Designing a minibinder for a Streptomyces primase/polymerase-like protein

A histidine on a beta strand sits at the heart of this binding site, among hydrophobic side chains and short loops. The target is a bifunctional DNA primase/polymerase-like protein from Streptomyces, possibly a single domain of it. All structures and outcomes here are computed, not measured.

Target sequence: MTAVAGDHPHPAPHRHHAPPPVARLTFAPHTDTARRIDGVWWPHSADLLAELPELLTALPFDWPRITHATVNGKAWPALPAHILVEGHVVRLRRTTGRPGPDTVCLVSMGHGRWDLLIIPPGIPEPAGVRMMAQMARTGELTPA

Starting binder, 65 residues: SKHEELLKNNFVFVDIDEDGKLTLWANTPKARKFARFFSKKYDGKPKSEEEIVERFEKDFLEFFA

The predicted pose of the binder on its target:
């Protein structure tokens, strides 16, 4: 990926690769009550500019269109304000409070909100697979 | 479809400063061409964030149609 220059640039993305792998994403089982965490996302890298579009294009096809995504600024210090994905703009926000550094909040304005726990990309593969399976089975993760 | 694949595979990020200056990042050569087209049209112009976003969506769909 190559940045298009402006007078006040954000840090350039650090990508010069083939298309990123499909997002690793699992949702908690459906319940009639709201959950604090609706699923987990296990990105392949810490590069949000590479990973966030893959998350947004991997969401279930029957979800309403996501309009906002909020991450914690401590975990993701360089984030442009907007991404155009699949023909529409998602507004990207950084917070200093909620969601915490291990969570991304996805909003479809007027339709709903989903909070996903972020599995760190660098954990060993067997641990990540176990966490994904646990979320799918129980809707909860065992504390580390 | 081929149209859906184009929309799915081409991403553009944009940041807009207080003077209306645009910074754009694109993942593909075609997305970069769109980014340059859009930047030439709106860079440095005083417009609201809402107006830029609306133009961004409209121009993107037309560019990739």
């Amino acid at each position: 990926m190559t940045a298009v220059a402006g007078d006040h640039p954000h840090p350039a993305p650090h990508r010069h690769h083939a298309p990123p792998p499909v997002a690793r994403l699992t949702f908690a089982p459906h319940t009639d009550t709201a959950r604090r965490i609706d699923g987990v996302w296990w990105p392949h890298s810490a590069d949000l500019l590479a990973e966030l579009p893959e998350l947004l294009t991997a969401l279930p096809f029957d979800w309403p269109r996501i309009t906002h995504a909020t991450v914690n600024g401590k975990a993701w210090p360089a984030l442009p304000a907007h991404i155009l994905v699949e023909g529409h703009v998602v507004r990207l926000r950084r917070t200093t409070g909620r969601p915490g550094p291990d969570t991304v909040c996805l909003v479809s304005m007027g339709h709903g909100r989903w909070d996903l726990l972020i599995i760190p990309p660098g954990i060993p593969e067997p641990a990540g697979v176990r966490m994904m399976a646990q979320m799918a089975r129980t809707g909860e993760l065992t504390p580390a | 479809s081929k149209h859906e694949e184009l929309l799915k595979n081409n991403f553009v990020f944009v940041d807009i400063d207080e003077d209306g200056k645009l910074t754009l990042w694109a993942n593909t050569p075609k997305a970069r061409k769109f980014a340059r087209f859009f930047s030439k049209k709106y860079d440095g112009k005083p417009k609201s964030e809402e107006e830029i976003v609306e133009r961004f969506e409209k121009d993107f769909l037309e560019f990739f149609a």

The binder's first strand pairs with the target strand carrying that histidine, His82. Its third helix lies across target His82, Leu84, His88 and Val89. Each variant is made from, and compared with, the current lead, initially the starting binder. Changes carry forward only when a variant takes the lead.

In which direction does F11I move binding?

Result: Upward; predicted binding improves, and this variant becomes the current lead. In the loop before the binder's first strand, Phe11 touches target Pro53, Thr57 and Val85. Isoleucine trades Thr57 for Ile83, suggesting that a branched aliphatic side chain fits this hydrophobic patch better.

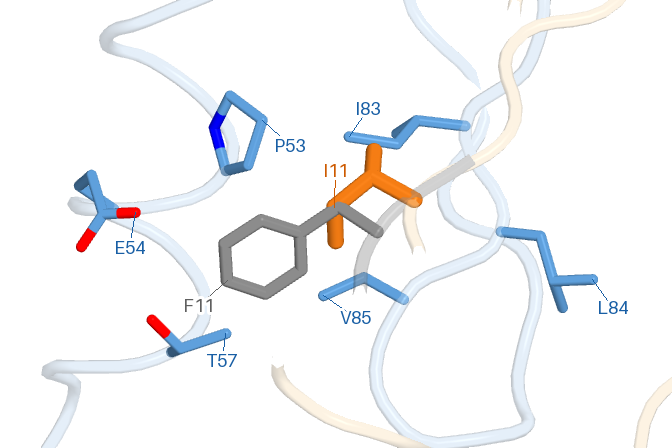
F11I, old side chain gray and new orange, with target residues including Pro53, Ile83 and Val85 in blue. Dashes in these pictures mark polar contacts in a single prediction; the text goes by what most predictions agree on, which may be fewer bonds.

Does V14H weaken or strengthen the association?

Result: It is predicted to weaken it. On the binder's first strand, Val14 rests against target His82 and hydrogen-bonds to it through the backbone. The variant cannot be placed reliably; perhaps a polar ring disturbs the strand pairing.

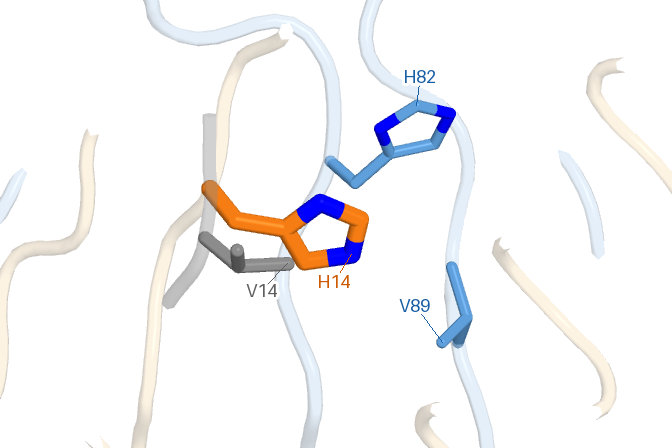
V14H beside target His82 and Val89.

What does L24H+E49R do to affinity?

Result: It greatly reduces predicted affinity. Binder Leu24, on the second strand, only grazes the target, but Glu49, on the third helix, hydrogen-bonds to target His82 and forms a salt bridge with Arg91. An arginine could repel Arg91, though the two changes are not separated and no dependable complex emerges.

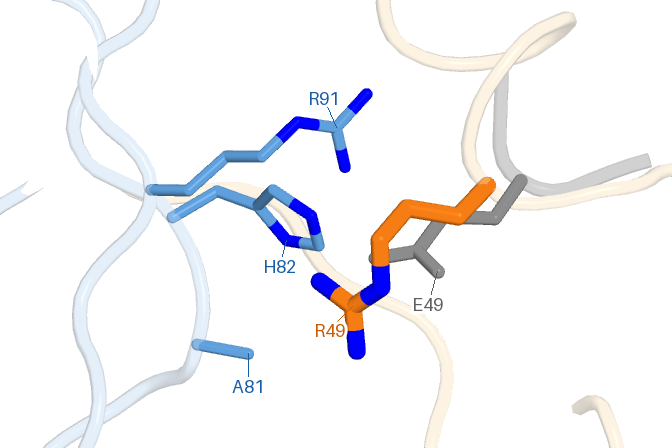
E49R, overlaid on the earlier pose, near target His82 and Arg91.

Does R32Y+F34M+F56V tend to improve or spoil binding?

Result: It spoils modelled binding badly. Binder Arg32 and Phe34, on the second helix, make little or no target contact, whereas Phe56, on the third, covers target Leu84 and Val89. Losing that cover is a plausible cause, but the variant's placement is uncertain and any of the three changes could contribute.

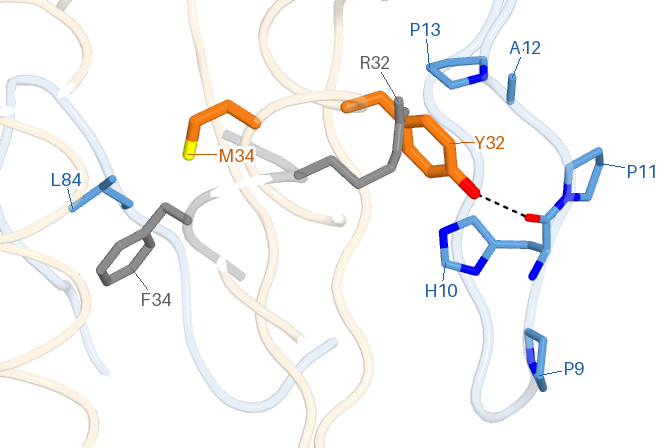
R32Y+F34M with target Pro9 through Pro13 and Leu84.

Does L7F weaken binding?

Result: Yes, sharply, in the prediction. Leu7, on the binder's first helix, lies against target Glu86 and shares a backbone hydrogen bond with it. A rigid ring may be too bulky beside this loop, although there is no trustworthy structure to check.

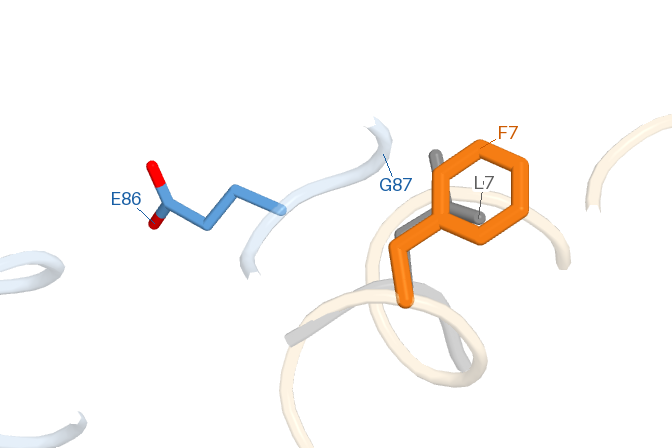
L7F beside target Glu86 and Gly87.

Which way does binding go with E49R+E57D?

Result: Downward; predicted binding deteriorates greatly, leaving no well-defined complex. Binder Glu57, on the third helix, touches target His88 and hydrogen-bonds to the Val89 backbone. Aspartate keeps the charge but may fall short, and the charge reversal at binder position 49 is again a suspect.

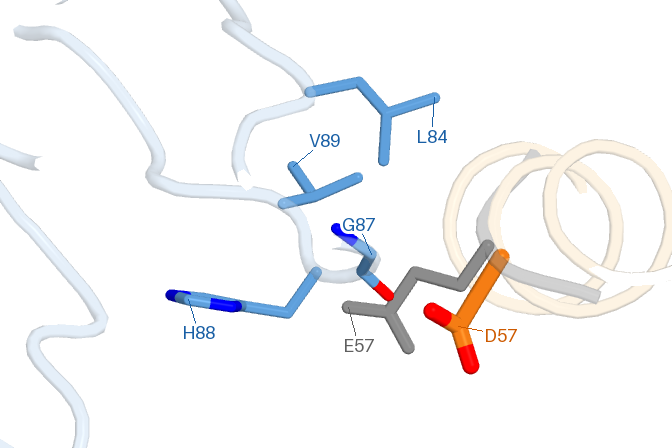
E57D, overlaid on the earlier pose, near target His88 and Val89.

Is the association weaker or stronger with S39R+E49L?

Result: Much weaker, as computed, with the binder's position unresolved. Its Ser39, on the second helix, has no consistent target partner. Leucine cannot reproduce Glu49's polar bonds to target His82 and Arg91, making E49L the likelier cause, though it is not isolated.

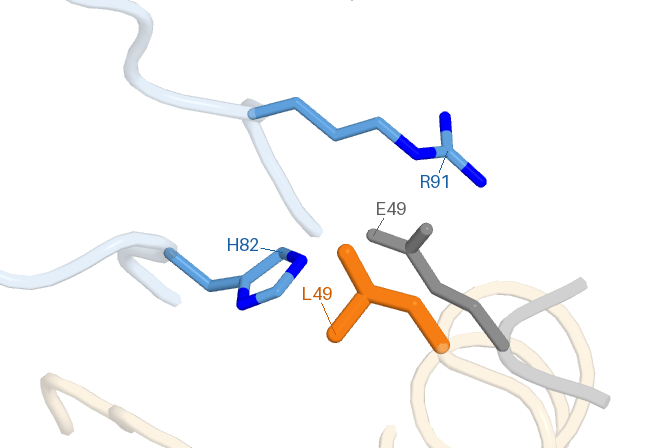
E49L beside target His82 and Arg91.

How does I16K affect affinity?

Result: It reduces expected affinity. Ile16, on the binder's first strand, leans on target His82, while lysine finds no lasting contact. Binder Val14 also loses a hydrogen bond to His82, and Phe13 loses touch with target Leu92, so isoleucine may help seat the strand.

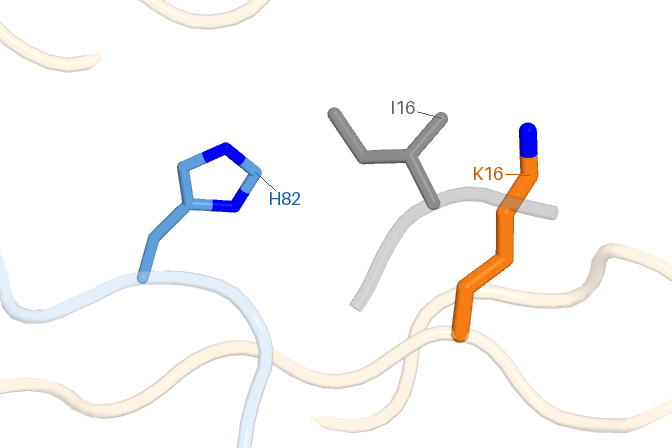
I16K beside target His82.

Is D15I likely to improve or spoil binding?

Result: It is predicted to spoil it severely. In the current lead, first-strand Asp15 touches target Pro80 and hydrogen-bonds to the Ala81 backbone. Isoleucine's side chain cannot make that bond, which may explain why no convincing binding arrangement appears.

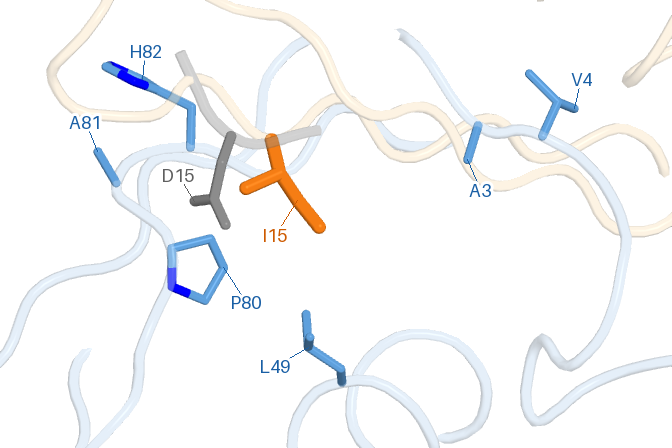
D15I near target Pro80, Ala81 and His82.

Does F13A+V14L+L61Q weaken binding?

Result: No, it greatly strengthens predicted binding, and all three changes enter the current lead. On the binder's first strand, Ala13 keeps phenylalanine's contacts with target Pro80 and Ile83 but gives up Leu49, Pro53 and Leu92. Binder Leu14 pairs through its backbone with target Ala81 as well as His82, without valine's packing on the histidine.

On the third helix, Leu61 only brushes target Gly87, whereas Gln61 hydrogen-bonds to its backbone. Binder Glu57 gains a hydrogen bond to target His88, although Leu7 loses its bond to target Glu86 and Ile11 its contact with Val85. The new bonds may outweigh the losses, but no single change can take the credit.

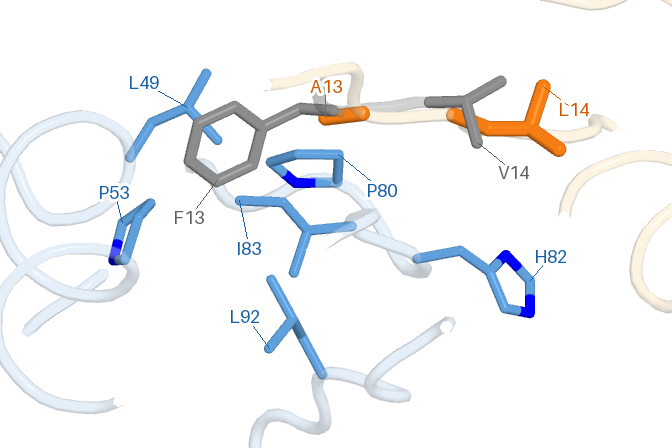
F13A+V14L near target Pro80, His82 and Ile83.

In which direction does F56M+E57L shift binding?

Result: Downward; modelled binding deteriorates steeply, and the binder has no reliable placement. Its Phe56 and Glu57 both contact target Leu84 and Val89. Methionine lacks the ring's broad face, and leucine cannot supply glutamate's hydrogen bonds to target His88 and Val89; either loss could matter.

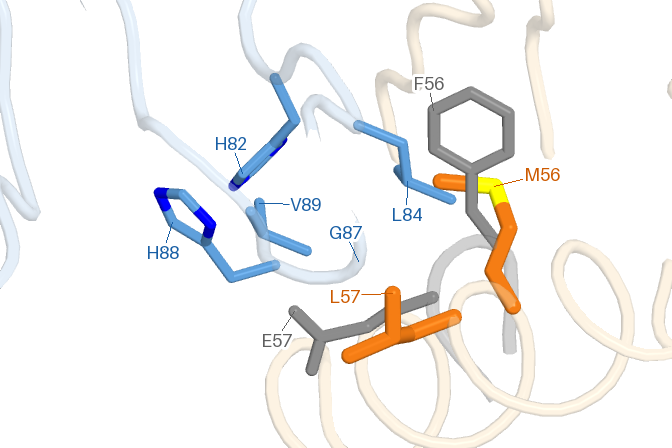
F56M+E57L near target Leu84, His88 and Val89.

Does L7P+V53L+E57Q weaken or strengthen the association?

Result: It weakens the predicted association greatly. Binder Pro7 loses leucine's contacts with target Glu86 and Gly87, perhaps because proline distorts the helix. Third-helix positions 53, 56 and 57 all stop packing against target Val89. Gln57 keeps the hydrogen bond to that residue's backbone but loses the one to His88. Both helices seem less well seated.

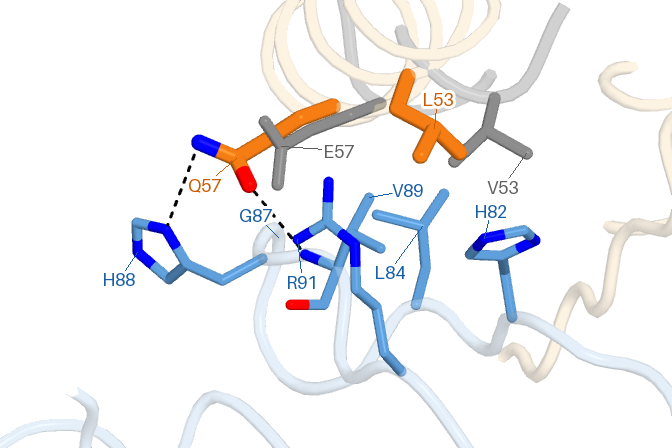
V53L+E57Q near target His82, His88 and Val89.

What does V53W do to affinity?

Result: It reduces computed affinity drastically. Binder Val53 nestles against target His82 and Val89. Tryptophan probably overfills that space, though the variant's geometry is too uncertain to confirm a clash.

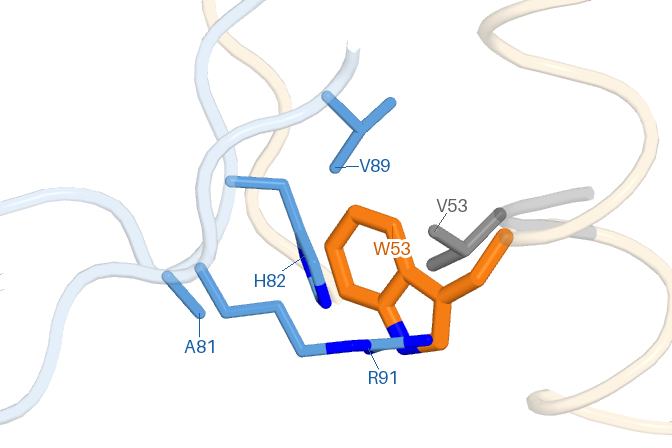
V53W, overlaid on the earlier pose, near target His82, Val89 and Arg91.

Does L24S tend to improve or spoil binding?

Result: It tends to spoil predicted binding. Binder Leu24 merely skims target Ala3 through Ala5, and serine makes no regular contact. Elsewhere, binder Asp15 loses its bond to target Ala81, Trp25 its packing on Pro80, and Glu57 its packing on Val89. Leucine may therefore act indirectly, supporting the binder's fold.

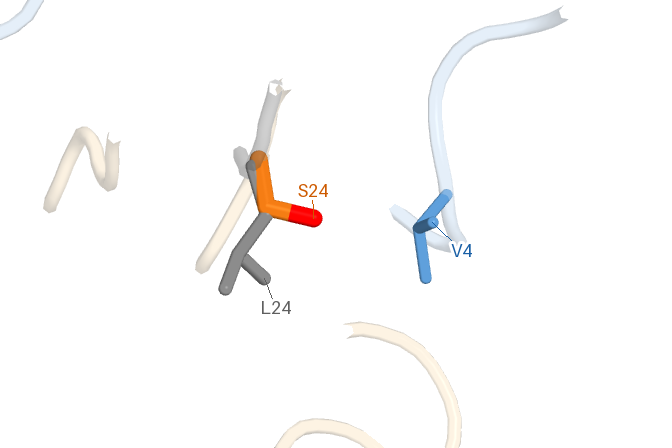
L24S near target Val4, with the old binder overlaid on the new pose.

Does L14N+T23I weaken binding?

Result: Yes, by a large predicted margin. Binder Asn14 keeps the backbone pairing and adds a hydrogen bond and packing with target His82. Second-strand position 23, previously without a steady partner, now grazes target His8. Binder Val53 gains target Arg91, while Asp15 loses its bond to Ala81. These contacts do not explain so large a drop.

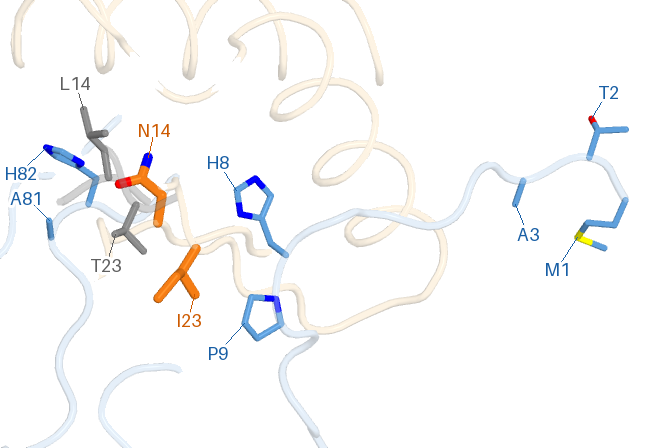
L14N+T23I near target His8, Ala81 and His82.

Which way does A13I+L14D+T23Y move binding?

Result: Downward; expected binding deteriorates greatly, with no credible bound structure. Binder Thr23 has no stable target contact, but Ala13 sits against target Pro80 and Ile83, and Leu14 pairs with Ala81 and His82. Isoleucine might fit poorly, or aspartate, a weak strand former, might unsettle the pairing.

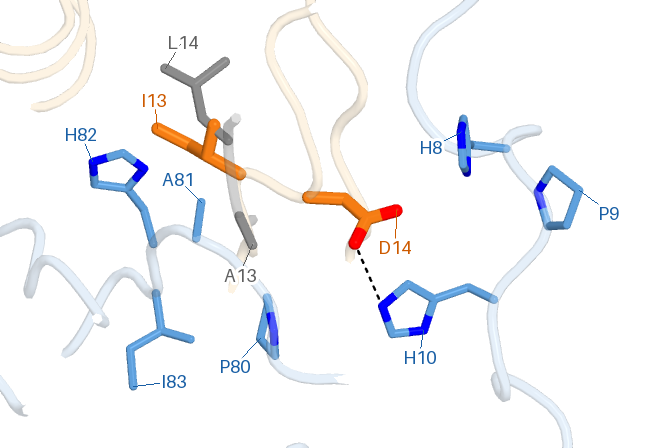
A13I+L14D near target Pro80 through Ile83.

What happens to affinity with W25I+S39K?

Result: Predicted affinity rises, and this variant becomes the current lead. On the binder's second strand, Trp25 touches target His8, Leu49 and Pro80; isoleucine keeps only Leu49. Binder Lys39 loses serine's faint contact with target Ala5. The contacts do not account for the gain, though isoleucine generally suits strands and lysine suits helices.

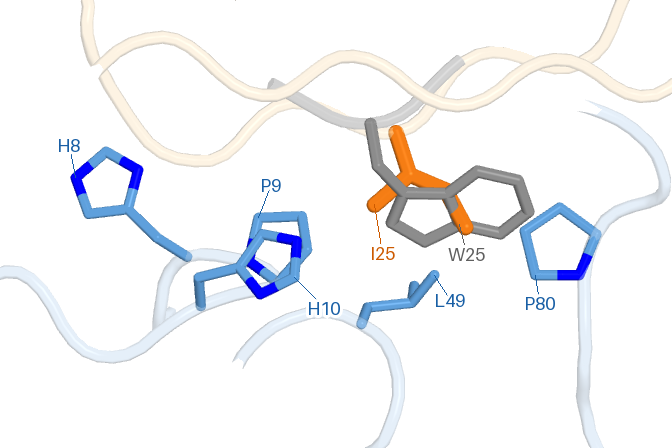
W25I near target His8, Leu49 and Pro80.

The best design overall carries F11I+F13A+V14L+W25I+S39K+L61Q. Its interface is confidently modelled, and its predicted binding is far better than that of the start.

Final sequence: SKHEELLKNNIVALDIDEDGKLTLIANTPKARKFARFFKKKYDGKPKSEEEIVERFEKDFQEFFA

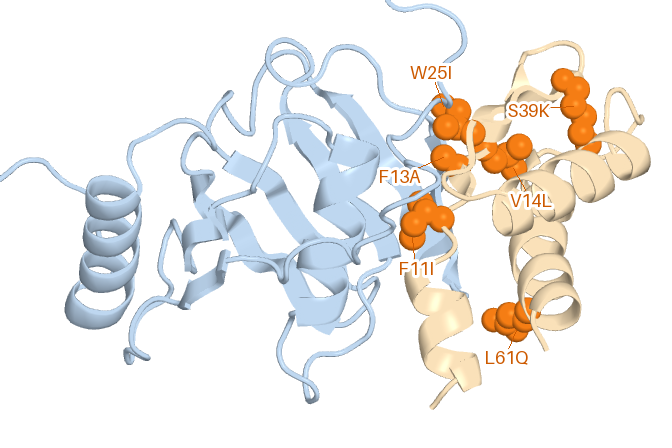
The final complex, target pale blue and binder pale orange, with side chains that differ from the start as orange spheres.

The predictions favor a binder that pairs a strand with the target and lays a helix alongside. On the strand, binder Val12 and Leu14 make backbone bonds to target Leu84 and His82, and Asp15 bonds to the Ala81 backbone. Aliphatic side chains are favored at binder positions 11, 14, 16 and 24. Positions 13 and 25 need not be aromatic: alanine and isoleucine serve, though each arrives with other changes.

On the helix, the favored set is a compact Val53 against target His82 and Val89, Phe56 and Phe60 over Leu84, Glu49 near His82, and Glu57 and Gln61 reaching the backbone of Val89 and Gly87. Evidence for binder positions 49, 56, 57 and 61 comes only from combined changes, and positions 12 and 60 are never varied.

The predictions argue against large rings at binder positions 7 and 53, polar side chains at 14 and 24, lysine at 16, and isoleucine at 15. Less directly, they also advise against replacing Glu49, Phe56 or Glu57.